The target is a bacterial CBS domain, a small module that often regulates the protein carrying it.

Target sequence: MTKVRDLMTPMPKTIGFDISVEKALVMMKECACHHLPVLDGGKLVGVLSDRDLSMAWHGSGNTKDEHLVRDLMTDTPVVIDPSAEINMAIRIMLDNKINSLIVRAEENQPWGILTSTDLLRYVMNKA

The starting design is a 65-residue minibinder: MKQFKELFKESEKNEVAYLAALVVLMDFGDDNGIEIDIDEDYNFDYDSLSEEEQELLDDFDEERA

Here is the predicted structure of the unmutated complex.
């Protein structure tokens, strides 16, 4: 069975919760990524997506120059084990209408993130 | 590209690939302002998309991959 660790992005780039939205945008562009796990002193406290940044223009009142990552992030990240079956992870994403999951570290297994981009690569390769 | 059309129209035999494609479809809908109607049993009718929307979906995978 295909497991979460088989498709995930291991050791993703992260950002601090007190970093400006402007710097977050630059970082997403530089790493060509759409999601950043958010840390507070090494502790996972959220996930920031390019969708979160886009939604800021629709009435949150935030501007990227005036606000911090913590103001826009999703602060209850969904976490899954790397050994979980991939179909279970996907059902969680669909049921919760989310496009990323944080993947827990285990002994000899780095932590990671499973994203819709990872799933797109899988679909393109399974044609 | 025929990849999504084949996946959704001609019977999906690999549940993982079908379900993964649904997440990608959800992102596509969000990115393009298109309503994607996936039911509680994870069914999606590809023919519910207009020809223009189908073409946008085919182009979506080339851009994000």
């Amino acid at each position: 069975m295909t497991k979460v660790r088989d498709l995930m992005t291991p050791m993703p780039k992260t950002i601090g919760f007190d970093i400006s939205v402007e710097k977050a945008l630059v970082m997403m562009k530089e790493c060509a990524c759409h999601h950043l796990p958010v840390l507070d002193g090494g502790k996972l406290v959220g996930v920031l997506s390019d969708r979160d940044l886009s939604m800021a223009w629709h009435g949150s009142g935030n501007t990227k120059d005036e606000h911090l990552v913590r103001d826009l992030m999703t602060d209850t990240p969904v976490v899954i084990d790397p050994s979980a079956e991939i179909n279970m992870a996907i059902r969680i994403m669909l049921d919760n209408k989310i496009n990323s999951l944080i993947v827990r570290a285990e002994e000899n297994q780095p932590w990671g993130i499973l994203t819709s981009t990872d799933l797109l690569r899988y679909v393109m390769n399974k044609a | 590209m025929k990849q999504f059309k084949e996946l959704f129209k001609e019977s999906e035999k690999n549940e993982v690939a079908y379900l993964a494609a649904l997440v990608v479809l959800m992102d596509f809908g969000d990115d393009n302002g298109i309503e994607i109607d996936i039911d509680e049993d994870y069914n999606f009718d590809y023919d519910s998309l207009s020809e223009e929307e189908q073409e946008l979906l085919d182009d979506f995978d080339e851009e994000r991959a």

The site is mostly helical. The target's I90, M93, L94, L119, L120, V123 and M124 form a nonpolar surface, bordered by polar and charged residues such as R51, N87, R91, D95, N99 and S116. All structures and binding outcomes here are computer predictions rather than measurements.

## Candidate 1: V16W+V24F

Problem: In the binder's second helix, V16 rests against target I86 and Y122, and V24 against target L119 and L120. What happens when both become aromatic?

Solution: Predicted binding is far weaker than for the starting design, which remains the running best. No reliable bound arrangement emerges. The rings may be too bulky, but neither substitution can be blamed alone.

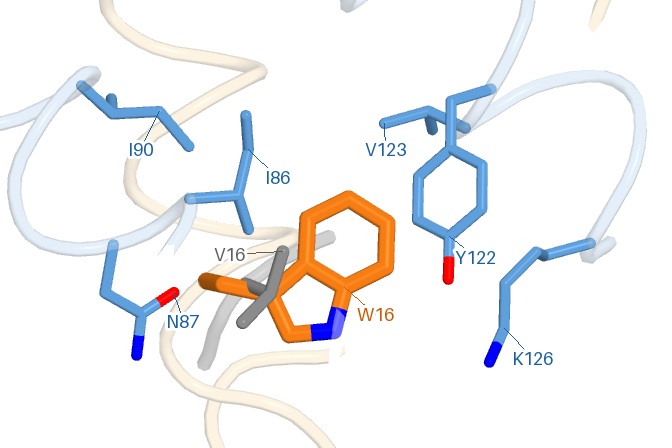
V16W near target I86, N87, I90 and Y122, with the old side chain gray, the new one orange and target residues blue. Each close-up shows one of several predicted models, with close polar atoms joined by dashes; the text counts only contacts that most of the models share.

## Candidate 2: M26R

Problem: M26, in the binder's second helix, lies against target K97. How does arginine compare?

Solution: Predicted affinity is about the same, and the substitution is not kept. Arginine retains that contact and hydrogen-bonds to target N99 and the backbone of M93, L94 and I98. The cost of taking a charged group out of water may offset these bonds.

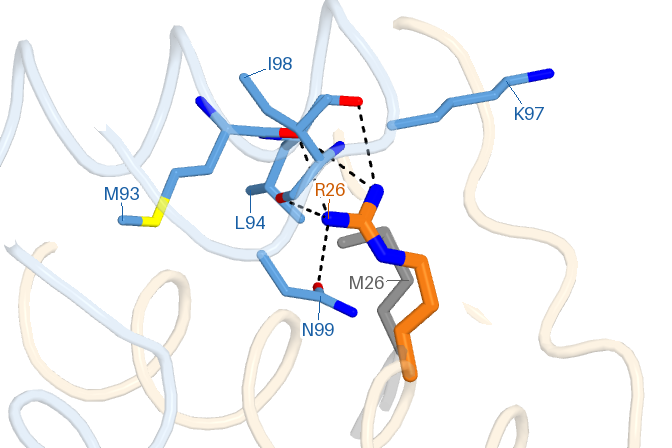
M26R with target M93, L94, K97, I98 and N99.

## Candidate 3: I34V+D61E

Problem: The binder's loop residue I34 has no lasting target contact, while D61 in its third helix touches target M124. Do these conservative substitutions matter?

Solution: Together they are expected to help, and this becomes the running best. V34 stays clear of the target and E61 still touches M124. Binder F4 gains contact with target L120 and V123, while binder V24 loses target L119. A small repositioning may explain the gain, which cannot be assigned to either substitution.

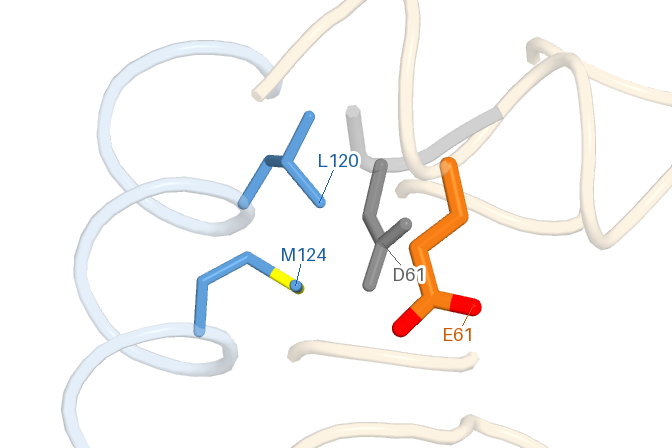
D61E beside target L120 and M124.

## Candidate 4: M1Y+V16L

Problem: The binder's first residue only grazes target M124, K126 and A127, and its V16 meets target I86 and Y122. What do tyrosine and leucine do here?

Solution: This candidate scores far below the running best and has no dependable placement on the target. Enlarging V16 again accompanies a large loss, hinting at limited room, although a second substitution was present each time.

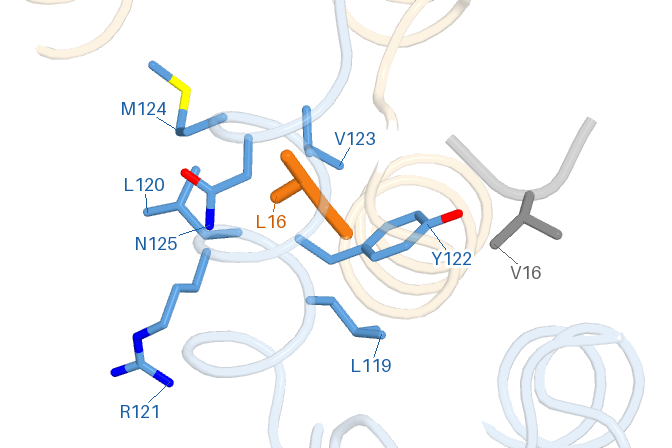
V16L laid onto the earlier design's pose, near target residues L119 through N125.

## Candidate 5: D27N

Problem: D27, in the binder's second helix, hydrogen-bonds to target N99 and S116. What follows from keeping its shape but removing its charge?

Solution: Predicted affinity is much lower. Asparagine bonds to target N99 and R51 but no longer to S116. Binder F4 and A65 lose their contacts, while binder E15 gains a salt bridge to target R91. The carboxylate probably helps position the binder by accepting bonds from both original partners.

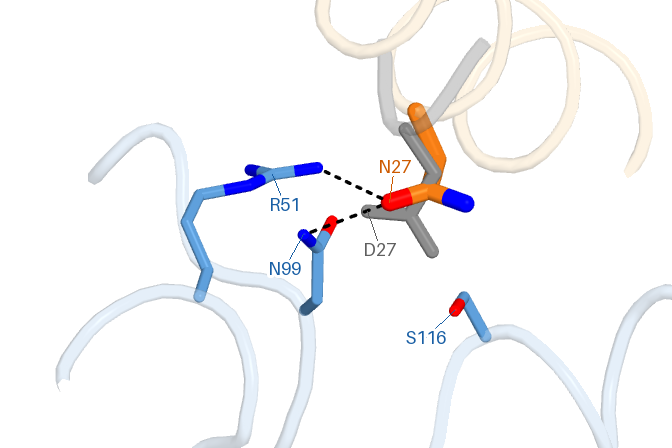
D27N with target R51, N99 and S116.

## Candidate 6: L19T+V23F

Problem: On the binder's second helix, L19 touches target I90, and V23 sits among target M93, L94, S116 and L119. How do threonine and phenylalanine fare?

Solution: The pair is expected to hurt greatly, and no convincing complex is predicted. Phenylalanine may overfill valine's space, and threonine offers less nonpolar surface than leucine. Either could be responsible.

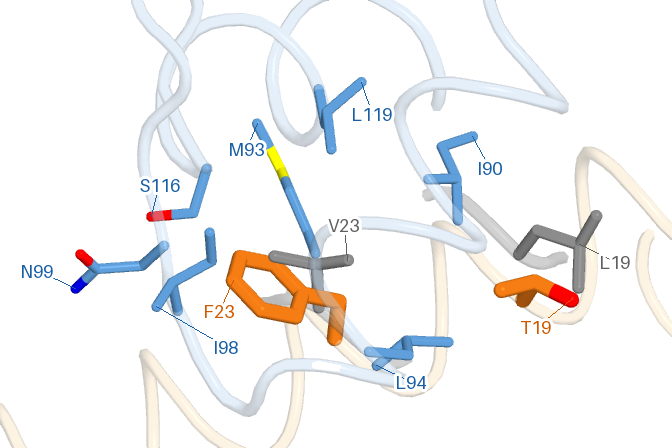
L19T+V23F near target I90, M93, L94, S116 and L119.

## Candidate 7: L7I+A65F

Problem: L7 in the binder's first helix brushes target V123, and the binder's last residue, A65, touches target M124. What comes of moving a branch at one and adding a ring at the other?

Solution: This is expected to be a much weaker binder than the running best. Its position on the target is uncertain, so contacts cannot explain the loss.

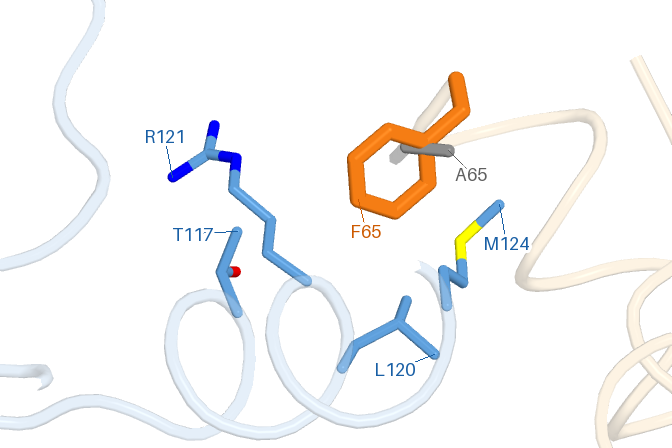
A65F near target T117, L120, R121 and M124.

## Candidate 8: D27E+Y42G

Problem: Binder D27 bonds to target N99 and S116. Y42, in a binder loop, lies against target R91 and L94 and hydrogen-bonds to D95. What if the acid grows and the tyrosine side chain goes?

Solution: Predicted binding is far weaker, with no trustworthy bound structure. Glutamate may overshoot its partners, and glycine cannot replace the ring's packing, but the effects are not separated.

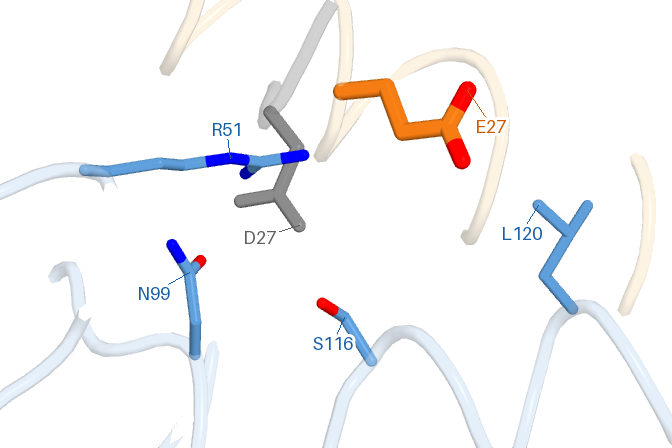
D27E near target R51, N99, S116 and L120.

## Candidate 9: V24R+R64E

Problem: In the running best, V24 in the second helix and R64 in the third both touch target L120. What happens when one gains a charge and the other's is reversed?

Solution: The candidate scores far below the running best. R24 still reaches L120, but E64 has no stable contact. Binder F4 and A65 disengage, though binder D31 gains a salt bridge to target R51. A charge at position 24 may suit this nonpolar patch poorly, and the loss at 64 could also contribute.

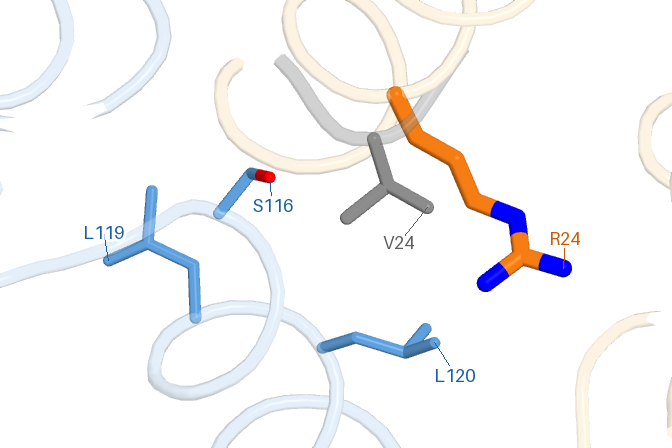
V24R with target S116, L119 and L120.

## Candidate 10: A21Q

Problem: A21, in the binder's second helix, scarcely reaches target V123. What does a longer, polar side chain do?

Solution: It is expected to hurt. Glutamine does pack against V123, and binder L19 gains target N87 and R91, but binder F4 and A65 lose their contacts. The new side chain may displace the first helix from the target.

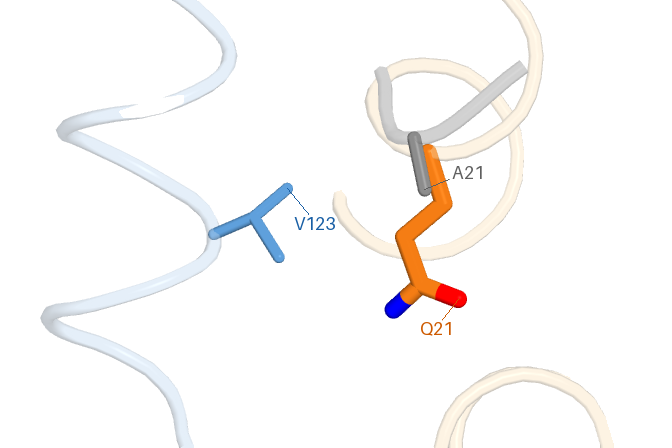
A21Q beside target V123.

## Candidate 11: V16P

Problem: Binder V16, near the beginning of the second helix, contacts target I86 and Y122. How does proline fare there?

Solution: Predicted affinity is higher, and V16P joins the running best. Proline contacts target N87 and Y122. Target N87 also gains a hydrogen bond with the backbone of binder N14 and packing from binder L19, while binder V24 regains target L119. Proline is compact and well tolerated in a helix's first turn, so it may steady this end without crowding the target.

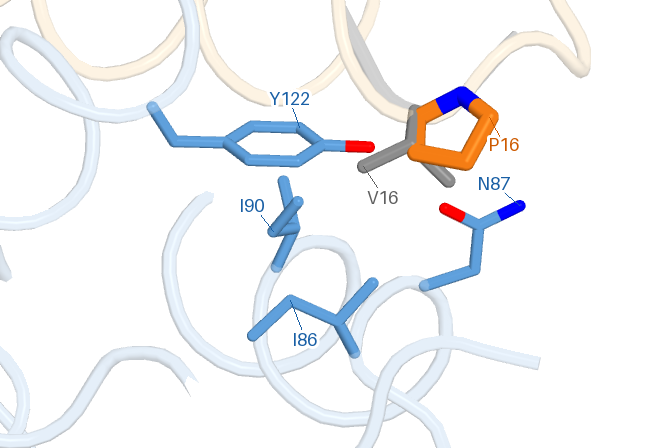
V16P with target I86, N87, I90 and Y122.

## Candidate 12: D47G

Problem: D47 lies in a binder loop and makes no persistent target contact. Does glycine change anything?

Solution: Predicted binding is weaker than for the new running best. Glycine makes no steady contact either, so the interface offers no explanation. A looser loop is one possibility.

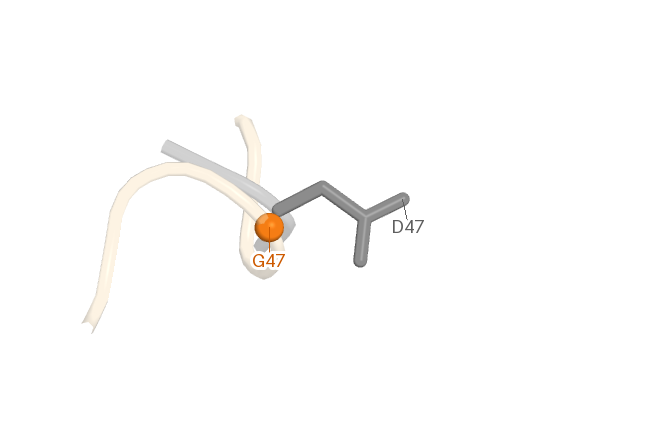
D47G, with no target residue near enough to draw.

## Candidate 13: M1L+A20I

Problem: Binder M1 now has no regular target contact, and A20 in the second helix rests on target L119. What do leucine and isoleucine bring?

Solution: The result is expected to be a far weaker binder. L1 remains free, while I20 touches target I90, L119, Y122 and V123. Binder F4, P16 and L19 each lose a contact, suggesting that bulk at position 20 wedges the surfaces apart, though M1L is not ruled out.

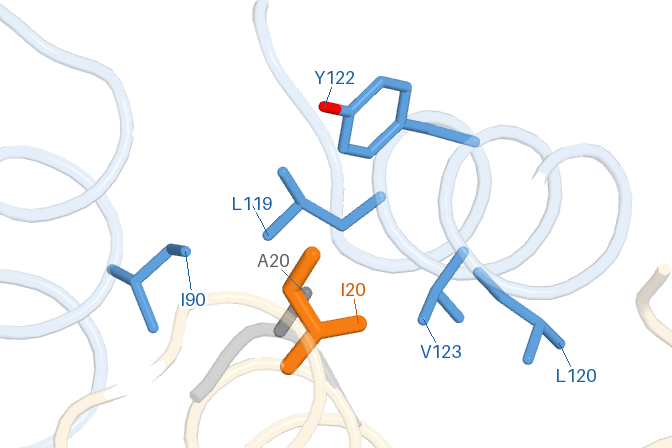
A20I among target I90, L119, L120, Y122 and V123.

## Candidate 14: D30E

Problem: D30, in the binder's second helix, forms a salt bridge with target R51. Does the acid's length matter?

Solution: Predicted affinity is essentially unchanged, and D30 stays. Glutamate touches R51 without the salt bridge, which suggests that this charge pair contributes little.

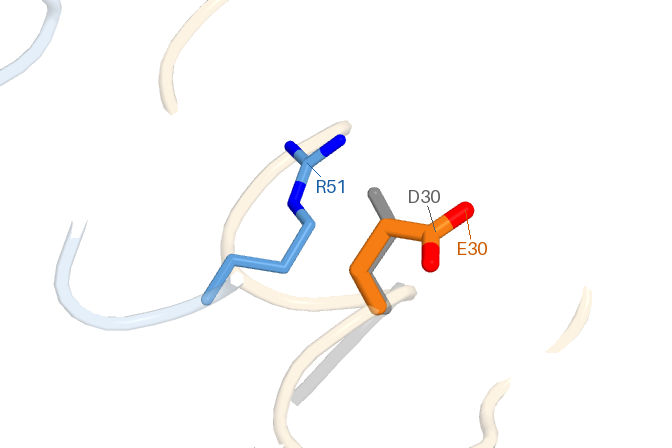
D30E beside target R51.

## Candidate 15: F4M

Problem: F4, in the binder's first helix, presses against target L120 and V123. What happens when a flexible chain replaces the ring?

Solution: Predicted binding is stronger, making this the running best. Methionine only skims those residues, but binder L7 now settles against V123. Binder M26 loses a contact with target L94. The slimmer side chain may let the first helix sit more comfortably.

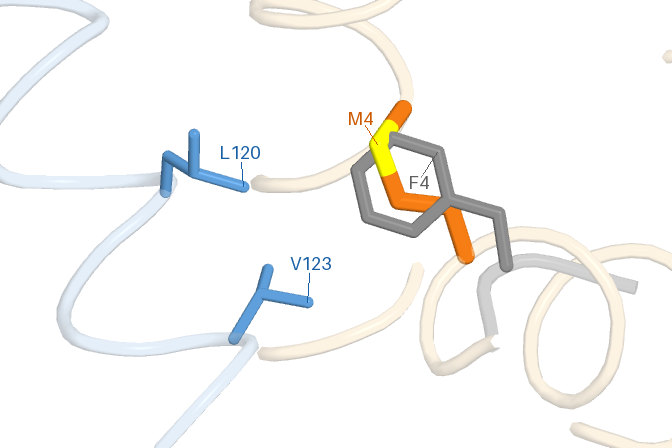
F4M with target L120 and V123.

## Candidate 16: Y42R

Problem: The binder's Y42 lies on target R91 and L94 and hydrogen-bonds to D95. How does arginine fare among these neighbors?

Solution: It scores below the running best. Arginine keeps the L94 contact and forms a salt bridge with D95, but brings positive charge close to R91. That repulsion and the missing ring probably outweigh the bridge. Binder Q3 and A17 also lose contacts.

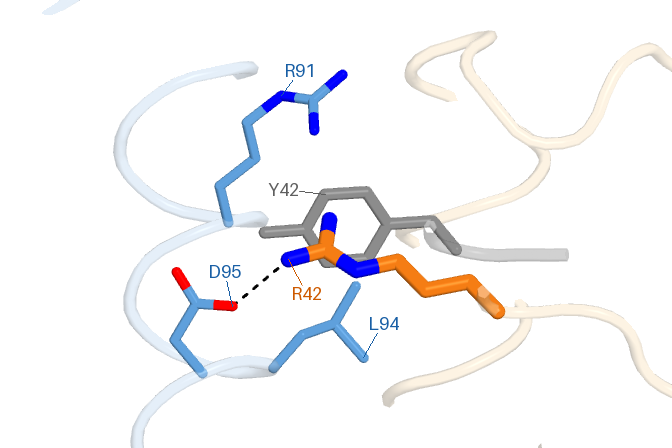
Y42R with target R91, L94 and D95.

## Candidate 17: Q3R

Problem: Q3, in the binder's first helix, touches target M124 and A127. What does arginine do at this edge?

Solution: Predicted binding holds about level, so Q3 is retained. Arginine contacts target V123 and M124 and hydrogen-bonds to the V123 backbone, while binder A17 loses target K126. The gains and losses may cancel.

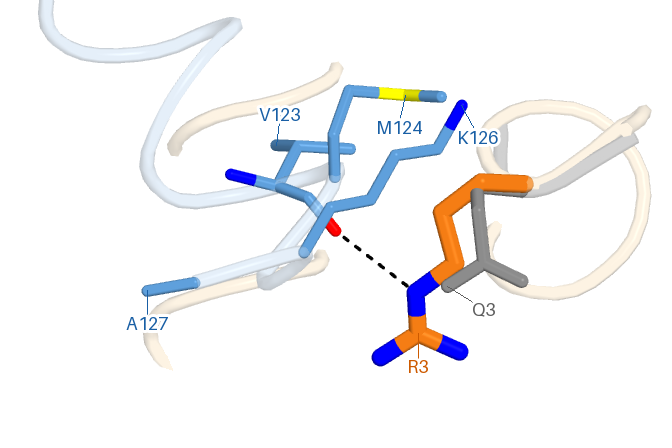
Q3R near target V123, M124, K126 and A127.

## Candidate 18: A20L

Problem: Binder A20 meets target L119 from the second helix. What happens when leucine replaces it, with nothing else changed?

Solution: Predicted affinity is far lower. Leucine reaches target I90, L119, L120 and V123, but binder Q3 and L7 lose their packing. Here the loss belongs to position 20 alone. As with isoleucine, the side chain probably needs more room than the interface allows.

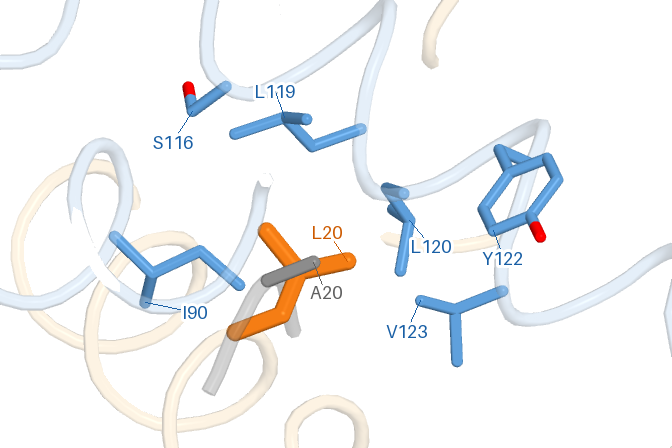
A20L among target I90, L119, L120 and V123.

## Candidate 19: Y42N

Problem: The binder's Y42 spans target R91, L94 and D95. How does a short amide compare?

Solution: Y42N is expected to hurt and is not kept. Asparagine hardly reaches R91 and L94 and makes no bond to D95, while binder L19 shifts its contacts and binder L22 leaves target L94. Tyrosine seems to suit this spot by combining reach, a broad ring and an uncharged hydrogen-bonding tip.

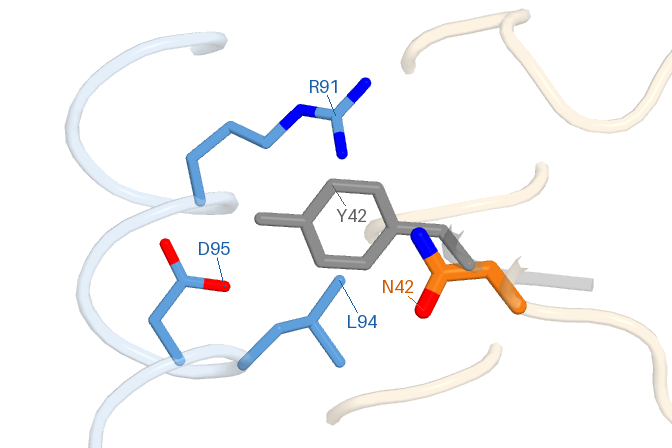
Y42N with target R91, L94 and D95.

## The final design

The overall best is candidate 15, which carries F4M+V16P+I34V+D61E. Its predicted binding is far stronger than the starting design's, and its interface is modelled with confidence.

Final sequence: MKQMKELFKESEKNEPAYLAALVVLMDFGDDNGVEIDIDEDYNFDYDSLSEEEQELLDDFEEERA

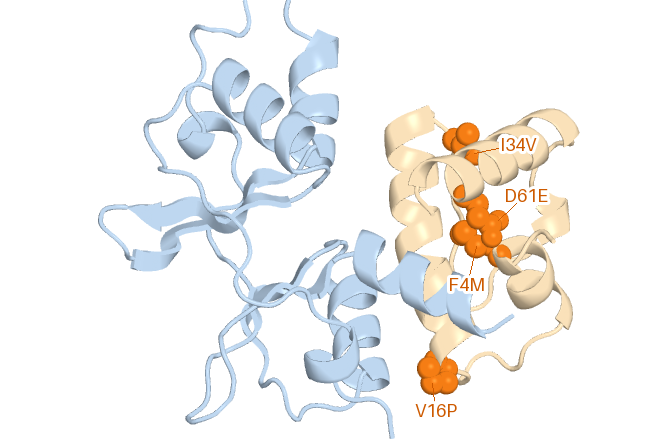
The whole final complex, with the target pale blue, the binder pale orange and side chains that differ from the start as orange spheres.

## What this target wants

The predictions favor a helix that lays small and medium nonpolar side chains on target I90, M93, L94, L119 and L120. The binder's L19, A20, L22, V23 and V24 fill this role. The evidence for staying small is clearest at position 20, since larger residues at 16, 23 and 24 were tried only in pairs. Proline is favored at binder position 16, and methionine over phenylalanine at position 4.

Among polar contacts, the predictions favor aspartate at binder position 27, bonding to target N99 and S116, and tyrosine at 42, covering target R91 and L94 while bonding to D95. Binder positions 3, 26 and 30 tolerate the alternatives tried. The predictions argue against adding bulk at the center, neutralizing D27, placing arginine at 42 beside target R91, or putting glycine at loop position 47. New contacts are no guarantee of higher predicted affinity, especially when they cost the first helix its hold on target V123.